Student: The target is a DUF2492 family protein from Bacteroidota: MNQLHIHEVLRMMQETQKSYLNKTDFMADIQQRFGAETHFYACSNNDMDASAAFDFLIRKGKIGINPQEVIAIDPQMTLCDDEHPHEHEENN

The starting nanobody, numbered sequentially along its chain, is: DVQLQASGGGSVQAGGSLRLSCVASQNIFNLFALGWYRQVPGSQRERVALILNGRTDYAGSVEGRFTISRDNAKNSIYLQMNNLKPEDSAVYYCRALYDRDYWGQGTQVTVSS

Co-folded model of the target and the binder:
């Protein structure tokens, strides 16, 4: 099982300006780009598939629905803030 | 597959109030985005109100007059619409973003001047 830091997903979305219609669209693209068996980790969660990664990124406020009605990186997101309750005001 | 059933539309005089309801066929309201959208014939569907991860967002034209809320025990979201204006006349659709994008069938709101 291949594991990548969740930051790699955020970096990809930021660098390619990628957006998604819904969770299924996100999962399909993540699995195509990183491999269907690739899992992800962050400081507060050490094992996520693409589905759990989507839920994590939404909960942490890293991605959301923008004015163009697509799921994209939150413009105020930070790449490593899942362990700081104060800095997670946008995240939950 | 999630089904959304919107209701509560009707005709009302300007200045009046209506409350829209949307009932989901399963418990989806712990997860993602829930919202109300509206559409006037010949125009694009526009966002009126959204709940995303505990945060709410409103279109500027309805802020202060409309309130989105949810009741997880009833699998429902609501739109309380106060001080209604003729330009609020539209078909209102509820939306839930879960594994995919789900839309209700819409409910007509007509505001007479």
């Amino acid at each position: 099982m291949n594991q990548l830091h969740i930051h790699e997903v955020l970096r990809m979305m930021q660098e390619t300006q990628k957006s998604y219609l819904n969770k299924t669209d996100f999962m399909a693209d993540i699995q195509q780009r990183f491999g269907a068996e690739t899992h992800f980790y962050a400081c507060s969660n050490n094992d996520m598939d693409a589905s759990a990664a989507f839920d994590f990124l939404i909960r942490k406020g890293k991605i959301g629905i923008n004015p163009q009605e697509v799921i994209a990186i939150d413009p105020q997101m930070t790449l490593c803030d899942d362990e700081h309750p104060h800095e997670h005001e946008e995240n939950n | 597959d999630v089904q959304l059933q919107a209701s509560g539309g009707g005709s009302v005089q300007a200045g009046g109030s209506l409350r829209l309801s949307c009932v989901a066929s399963q418990n989806i309201f712990n997860l993602f985005a829930l919202g109300w959208y509206r559409q006037v014939p010949g125009s694009q569907r526009e966002r009126v109100a959204l709940i995303l991860n505990g945060r709410t967002d409103y279109a500027g034209s309805v802020e202060g007059r409309f309130t989105i809320s949810r009741d997880n025990a009833k699998n429902s979201i609501y739109l309380q619409m106060n001080n209604l204006k003729p330009e609020d006349s539209a078909v209102y659709y509820c939306r839930a973003l879960y594994d995919r994008d789900y839309w209700g069938q819409g409910t007509q709101v007509t505001v007479s001047s």

Tutor: All structures and binding outcomes here come from prediction, and none is measured.

Student: What does R100T do to the nanobody?

Tutor: It is predicted to be neutral. Arg100 in CDR3 only grazes the target's Asn22 and Thr24, and threonine still grazes Asn22, so the long, charged side chain seems to add little. The starting design remains the template, the best so far, on which each variant is built.

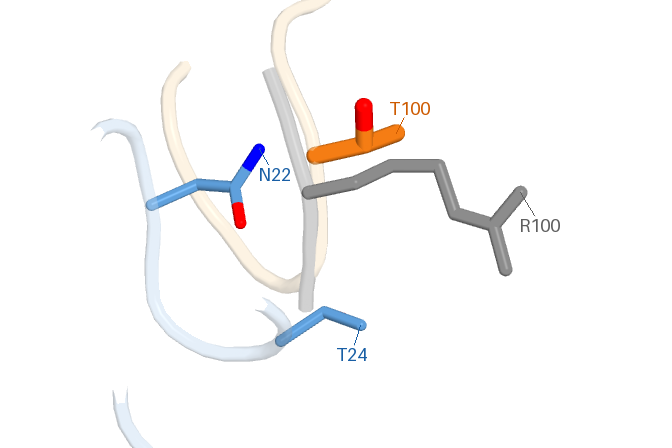
R100T beside target Asn22 and Thr24, with the old side chain gray, the new one orange and target residues blue. The close-ups each come from a single predicted structure, whose polar contacts are dashed; the text counts only contacts that most of the models share.

Student: And D99W, next door?

Tutor: That is a predicted loss. Asp99 hydrogen-bonds to the target's Thr24, including a backbone-to-backbone link. With tryptophan, the model cannot place the nanobody reliably. A bulky ring may be hard to fit where the chains run so close.

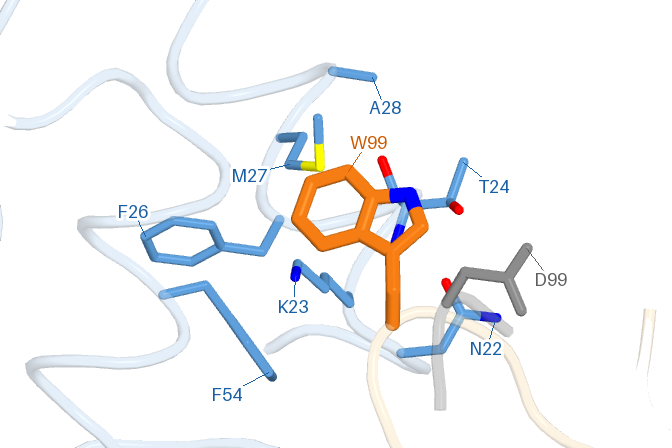
D99W laid onto the template's pose, near target residues including Asn22, Lys23, Thr24 and Met27.

Student: How does Y98K fare?

Tutor: It scores below the template. Tyr98 in CDR3 only brushes the target's Lys23, and the lysine variant has no dependable pose. Bringing one positive charge near another could be unfavorable, but the contacts don't establish that.

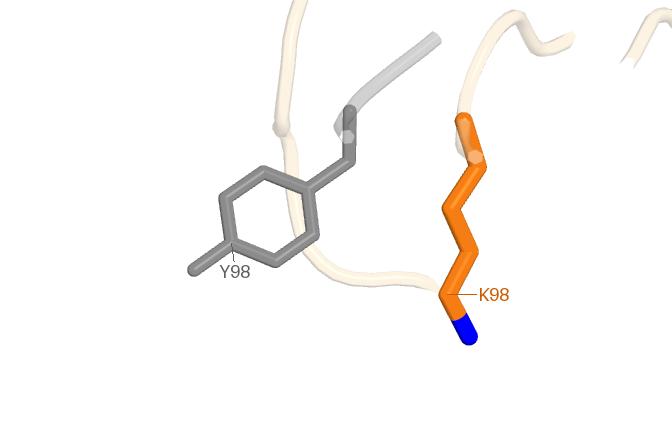
Y98K, with no target residue close enough to draw.

Student: What about N53S/Y98E/D99K?

Tutor: This variant is predicted to bind worse. Asn53 in CDR2 hydrogen-bonds to the backbone of target Ile58 and Arg59 and rests against Arg59, while the other mutations alter CDR3 beside Lys23 and Thr24. No convincing pose emerges, and I can't single out a cause.

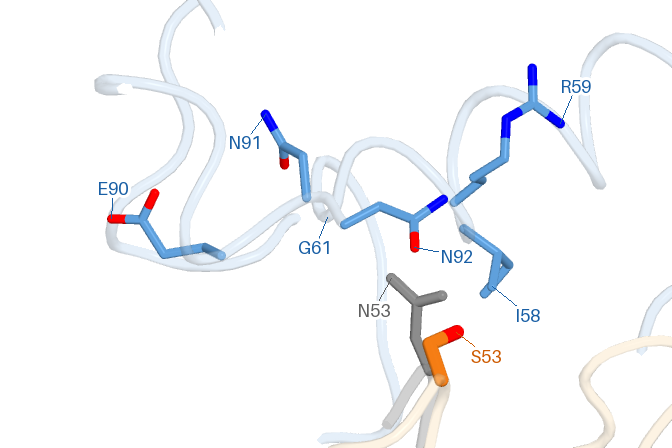
N53S laid onto the template's pose, near target residues including Ile58, Arg59 and Gly61.

Student: What happens with F32I/L52F/D101N?

Tutor: By the model, it is less likely to bind. In the template, Phe32 of CDR1 lies against target Lys23, Phe54 and Asp55, Leu52 of CDR2 against Ile58 and Gly64, and Asp101 of CDR3 just reaches Asn22. The variant's placement is uncertain. Reshaping both hydrophobic side chains may spoil the fit, though no mutation is isolated.

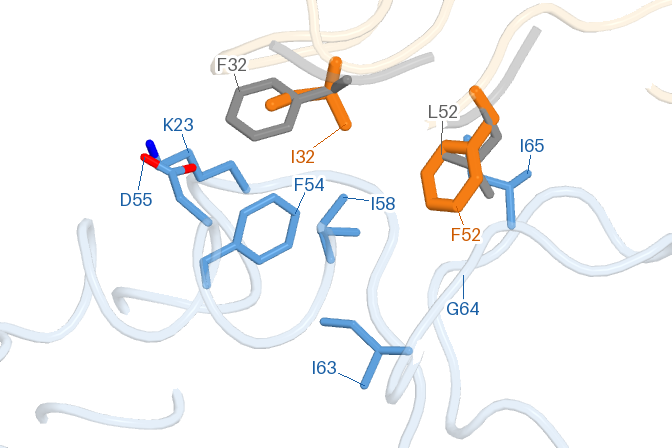
L52F and F32I among target residues including Lys23, Phe54, Ile58 and Gly64.

Student: And F32S by itself?

Tutor: The mutation is predicted to be deleterious, and the binding mode becomes unclear. Small, polar serine cannot cover the target's Phe54 and Lys23 as an aromatic ring does, which suggests that this packing helps anchor the nanobody.

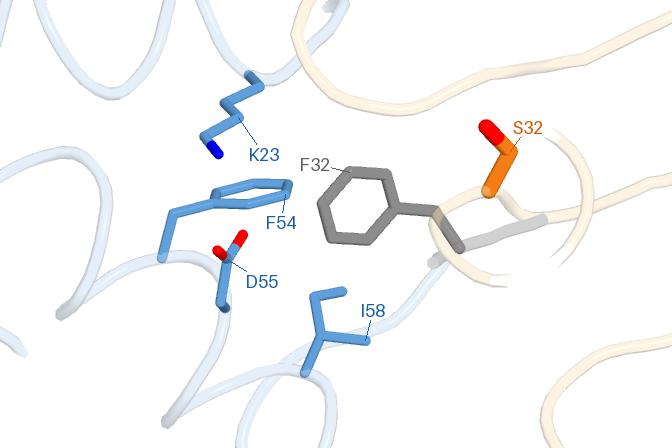
F32S laid onto the template's pose, facing target Lys23, Phe54, Asp55 and Ile58.

Student: What does D101A give?

Tutor: A predicted loss, with no trustworthy pose. Asp101's faint contact with target Asn22 hardly explains that. Perhaps a polar side chain here supports the shape of CDR3.

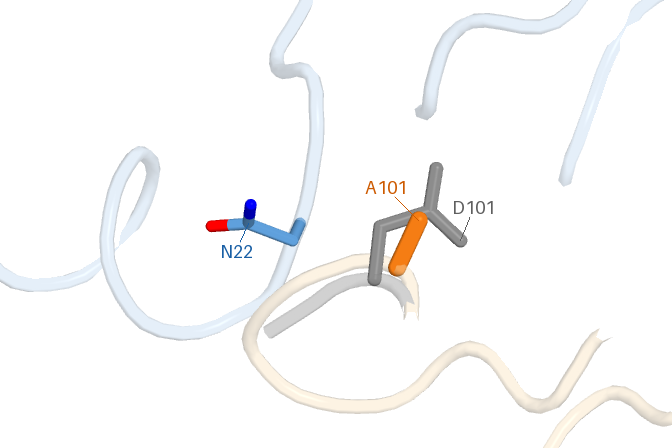
D101A laid onto the template's pose, beside target Asn22.

Student: How about D99Y?

Tutor: It scores below the template. The pose is too uncertain to say whether the hydrogen bonds to target Thr24 survive. Together with the tryptophan result, this suggests that large aromatics suit position 99 poorly.

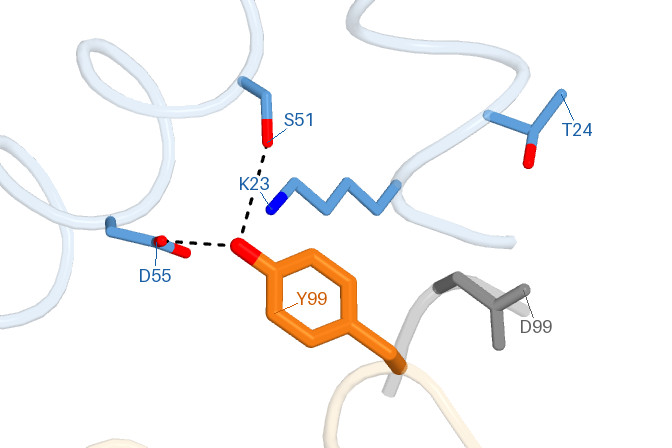
D99Y with target Lys23, Thr24, Ser51 and Asp55.

Student: What is the outcome for Y98W?

Tutor: It is predicted to bind worse, and the model settles on no clear arrangement. Tyrosine makes little contact with target Lys23, and a larger ring apparently finds nothing more to grip.

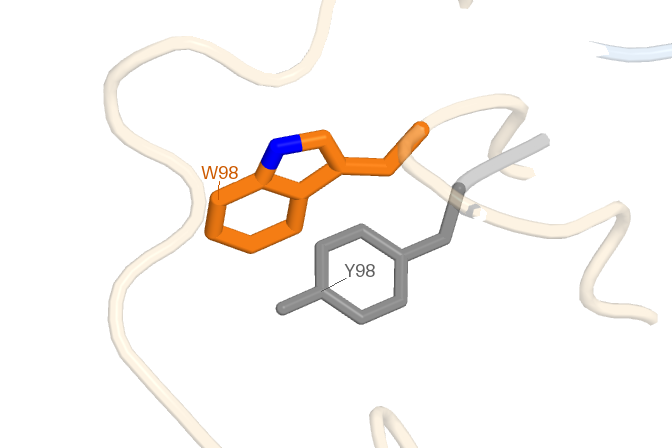
Y98W, with no target residue near enough to show.

Student: And Y98G?

Tutor: This is a predicted gain, and it becomes the template. Where tyrosine only brushed target Lys23, Gly98 forms a backbone-to-backbone hydrogen bond with it. Glycine has no side chain and allows unusual backbone angles, so it plausibly lets the loop settle closer than tyrosine, lysine or tryptophan can. The nanobody's Phe32 also picks up packing against target Ile71, while Asn53 loses its hydrogen bond to the Ile58 backbone.

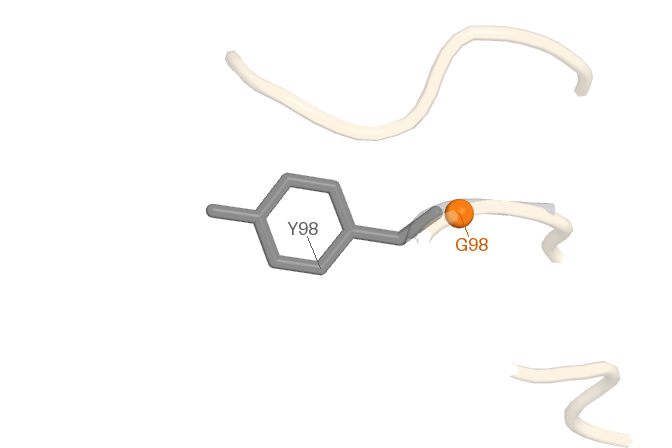
Y98G, shown without target residues because none is close enough.

Student: What comes of L31F/N53G/D101N?

Tutor: The combination scores above the template and replaces it. Asn101 now hydrogen-bonds to the backbone of target Leu21, where aspartate only skimmed Asn22. An amide can donate a hydrogen bond, which a charged carboxylate cannot. Gly53 gives up asparagine's packing on Ile58 and Arg59, keeping a light touch on Ile58. Position 31 in CDR1 has no consistent target contact before or after, while neighboring Phe32 gains packing on Lys23.

Student: Does Asn101 deserve the credit?

Tutor: Its bond is a plausible contributor, but the mutations come together. D101N is also part of F32I/L52F/D101N, a predicted loss, so it guarantees nothing.

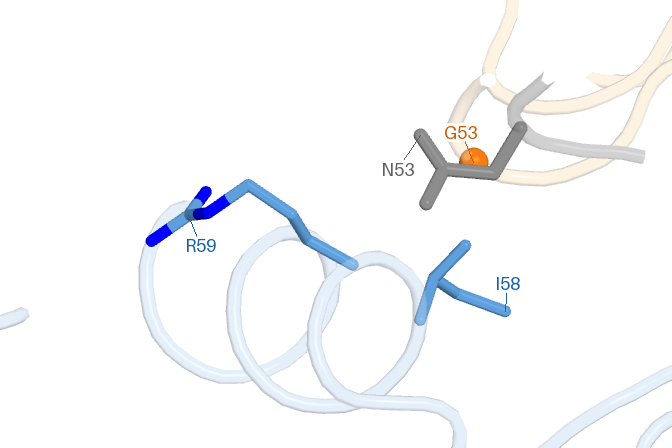
N53G next to target Ile58 and Arg59.

Student: What does R100Y do?

Tutor: It is predicted to be beneficial and is carried forward. Arginine barely reaches the target's Asn22, whereas Tyr100 packs against Thr24. A flat ring can cover threonine's methyl group, probably adding contact that neither flexible arginine nor short threonine supplies at this position.

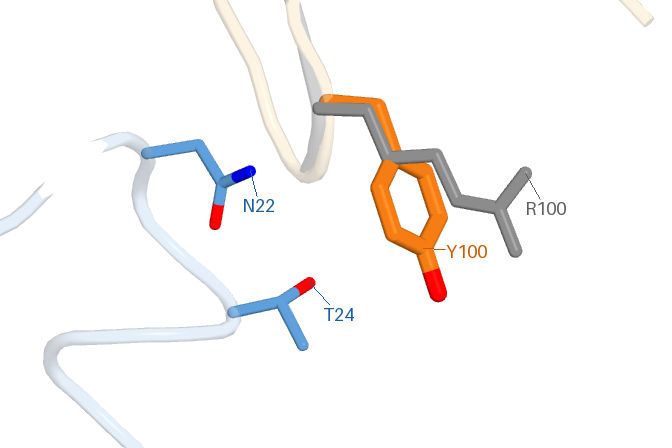
R100Y alongside target Asn22 and Thr24.

Student: How does G98H/D99T/Y100A compare?

Tutor: It scores far below the template. His98 loses the backbone hydrogen bond to target Lys23 and merely grazes that residue. Ala100 gives up the packing on Thr24, leaving a faint contact with Asn22. Thr99 keeps the hydrogen bonds to Thr24, so these don't strictly require aspartate. The changes at 98 and 100 are the likelier causes, since each undoes an earlier predicted gain, but their shares are unknown.

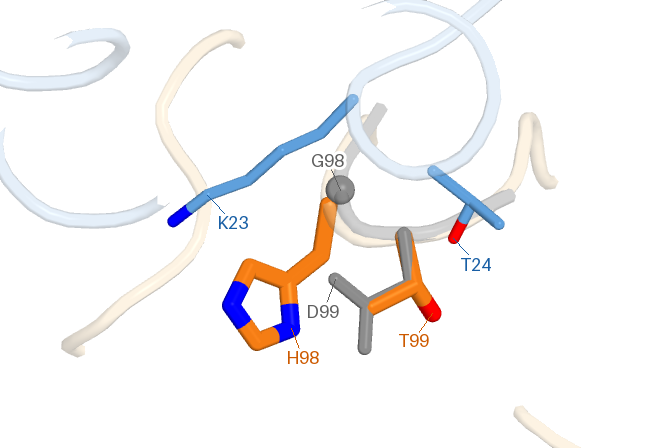
D99T and G98H with target Lys23 and Thr24.

Student: And L52N/G53N/L97K?

Tutor: The model makes it much less likely to bind and finds no reliable pose. In the template, Leu52 sits against target Ile58, Gly64 and Ile65, Leu97 of CDR3 also meets Ile65, and Gly53 skims Ile58 and Arg59. Putting polar and charged groups on this greasy patch is probably costly. G53N restores a starting residue, and its own effect can't be separated.

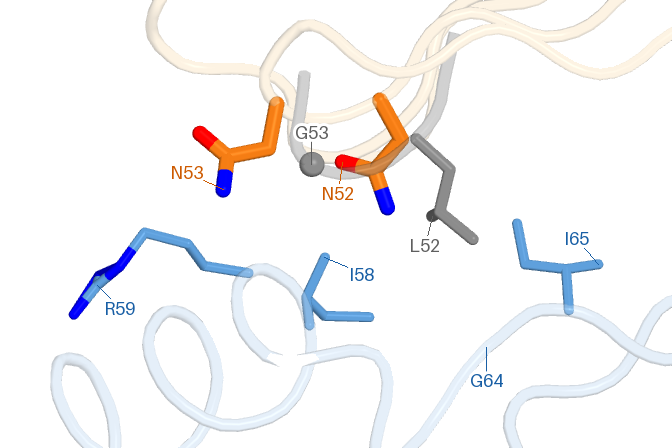
L52N and G53N laid onto the template's pose, near target Ile58, Arg59, Gly64 and Ile65.

Student: What about F29D?

Tutor: It is predicted to bind better and becomes the new template. Neither phenylalanine nor aspartate at this CDR1 position touches the target consistently, and the nanobody's Leu52 even loses its packing on target Ile65. The contacts don't explain the result, though an indirect effect on the loop is possible.

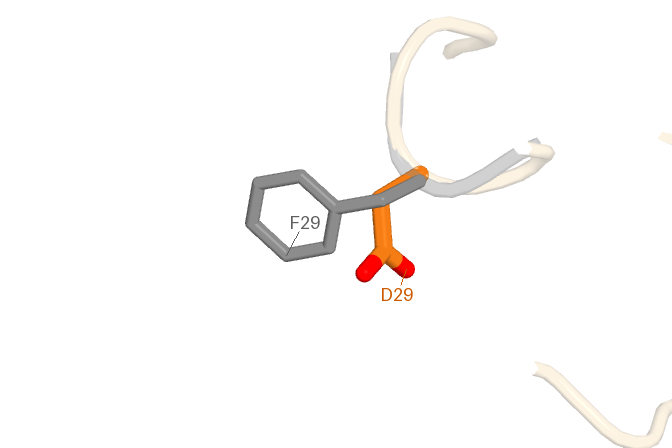
F29D, with no target residue within drawing range.

Student: What happens with R95E?

Tutor: There is a large predicted loss. Arg95 in CDR3 forms a salt bridge with the target's Glu69, and glutamate puts a negative charge beside that acid instead. The nanobody's framework Arg47 also loses its salt bridge to Glu69, and Leu50 in CDR2 comes off target Ile65. Repulsion seems to unsettle the surrounding interface.

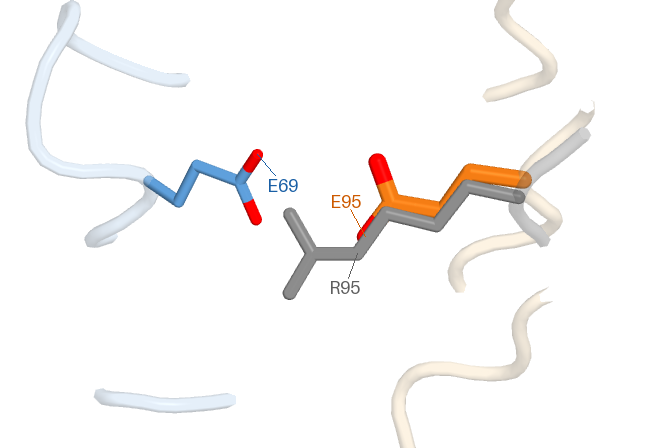
R95E facing target Glu69.

Student: How does G53P/D99L/Y100G do?

Tutor: It is predicted to bind far worse. Pro53 does pack on target Ile58, and Leu99 packs on Lys23 while preserving the hydrogen bonds to Thr24. But Gly100 loses the ring's contact with Thr24 and barely reaches Asn22. The nanobody's Arg55 also loses its hydrogen bonds to the backbone of Ile58 and Arg59, as does Asn101 its bond to Leu21. Rigid proline may distort CDR2 while glycine loosens CDR3, though neither is isolated.

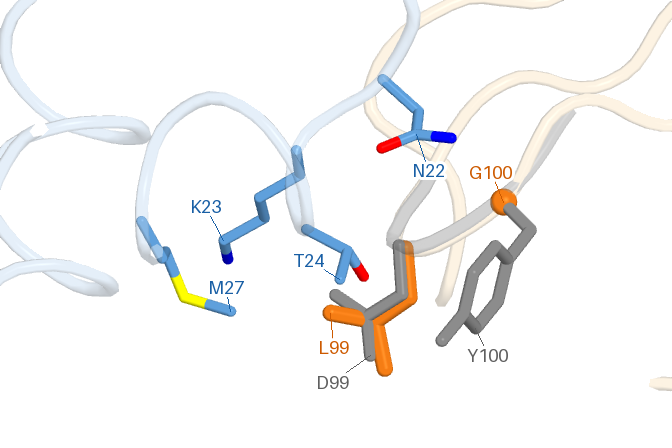
D99L and Y100G near target Asn22, Lys23, Thr24 and Met27.

Student: And R95G?

Tutor: That mutation is predicted to be deleterious. Glycine has no steady contact with the target, so this position's salt bridge to Glu69 disappears. The drop is smaller than with glutamate, consistent with lost attraction costing something and added repulsion costing more.

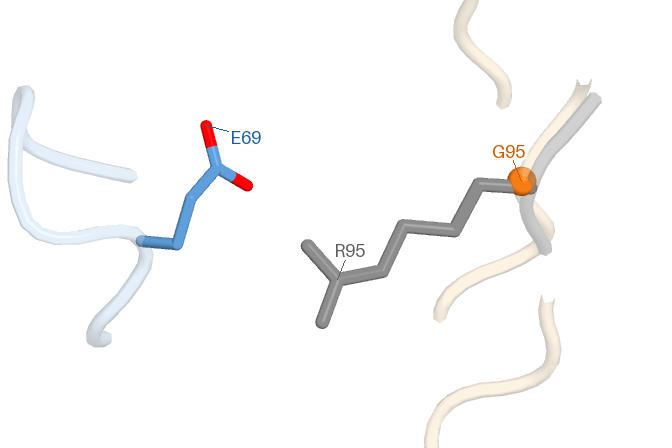
R95G near target Glu69.

Student: Which design comes out best overall?

Tutor: The one carrying F29D/L31F/N53G/Y98G/R100Y/D101N. It is predicted to bind far better than the starting nanobody, and its interface is modelled with confidence.

Its sequence is: DVQLQASGGGSVQAGGSLRLSCVASQNIDNFFALGWYRQVPGSQRERVALILGGRTDYAGSVEGRFTISRDNAKNSIYLQMNNLKPEDSAVYYCRALGDYNYWGQGTQVTVSS

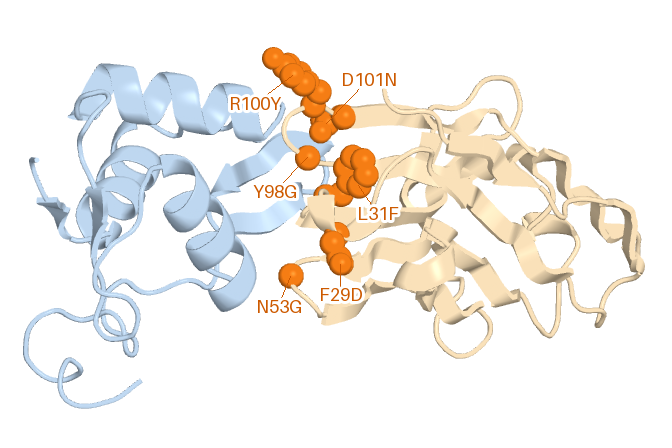
The final complex, with the target pale blue, the nanobody pale orange and side chains that differ from the start as orange spheres.

Student: So what does this target want from a binder?

Tutor: The predictions favor a CDR3 that lies close along the target's Leu21 to Thr24. Gly98 and Asp99 pair their backbones with Lys23 and Thr24, aromatic Tyr100 covers Thr24, and polar Asn101 reaches the Leu21 backbone.

They also favor hydrophobic side chains over the target's nonpolar patch. The nanobody's Phe32 meets Lys23, Phe54, Ile58, Ile65 and Ile71, its Leu52 covers Ile58, and its Leu50 and Leu97 cover Ile65. Beside them, Arg55 hydrogen-bonds to the backbone of target Ile58 and Arg59.

The target's Glu69 calls for positive and hydrogen-bonding partners. Arg95 and Arg47 supply salt bridges, and framework Tyr37 adds a hydrogen bond and packing. Arg47 also bonds to the backbone of target Ile65 and Asn66.

The predictions argue most clearly against an acid at binder position 95, and also against removing that arginine, bulky side chains at 98, large aromatics at 99, serine at 32 and alanine at 101. On evidence from combined mutations only, they also discourage polar replacements for Leu52 and Leu97 and stripping the ring from position 100.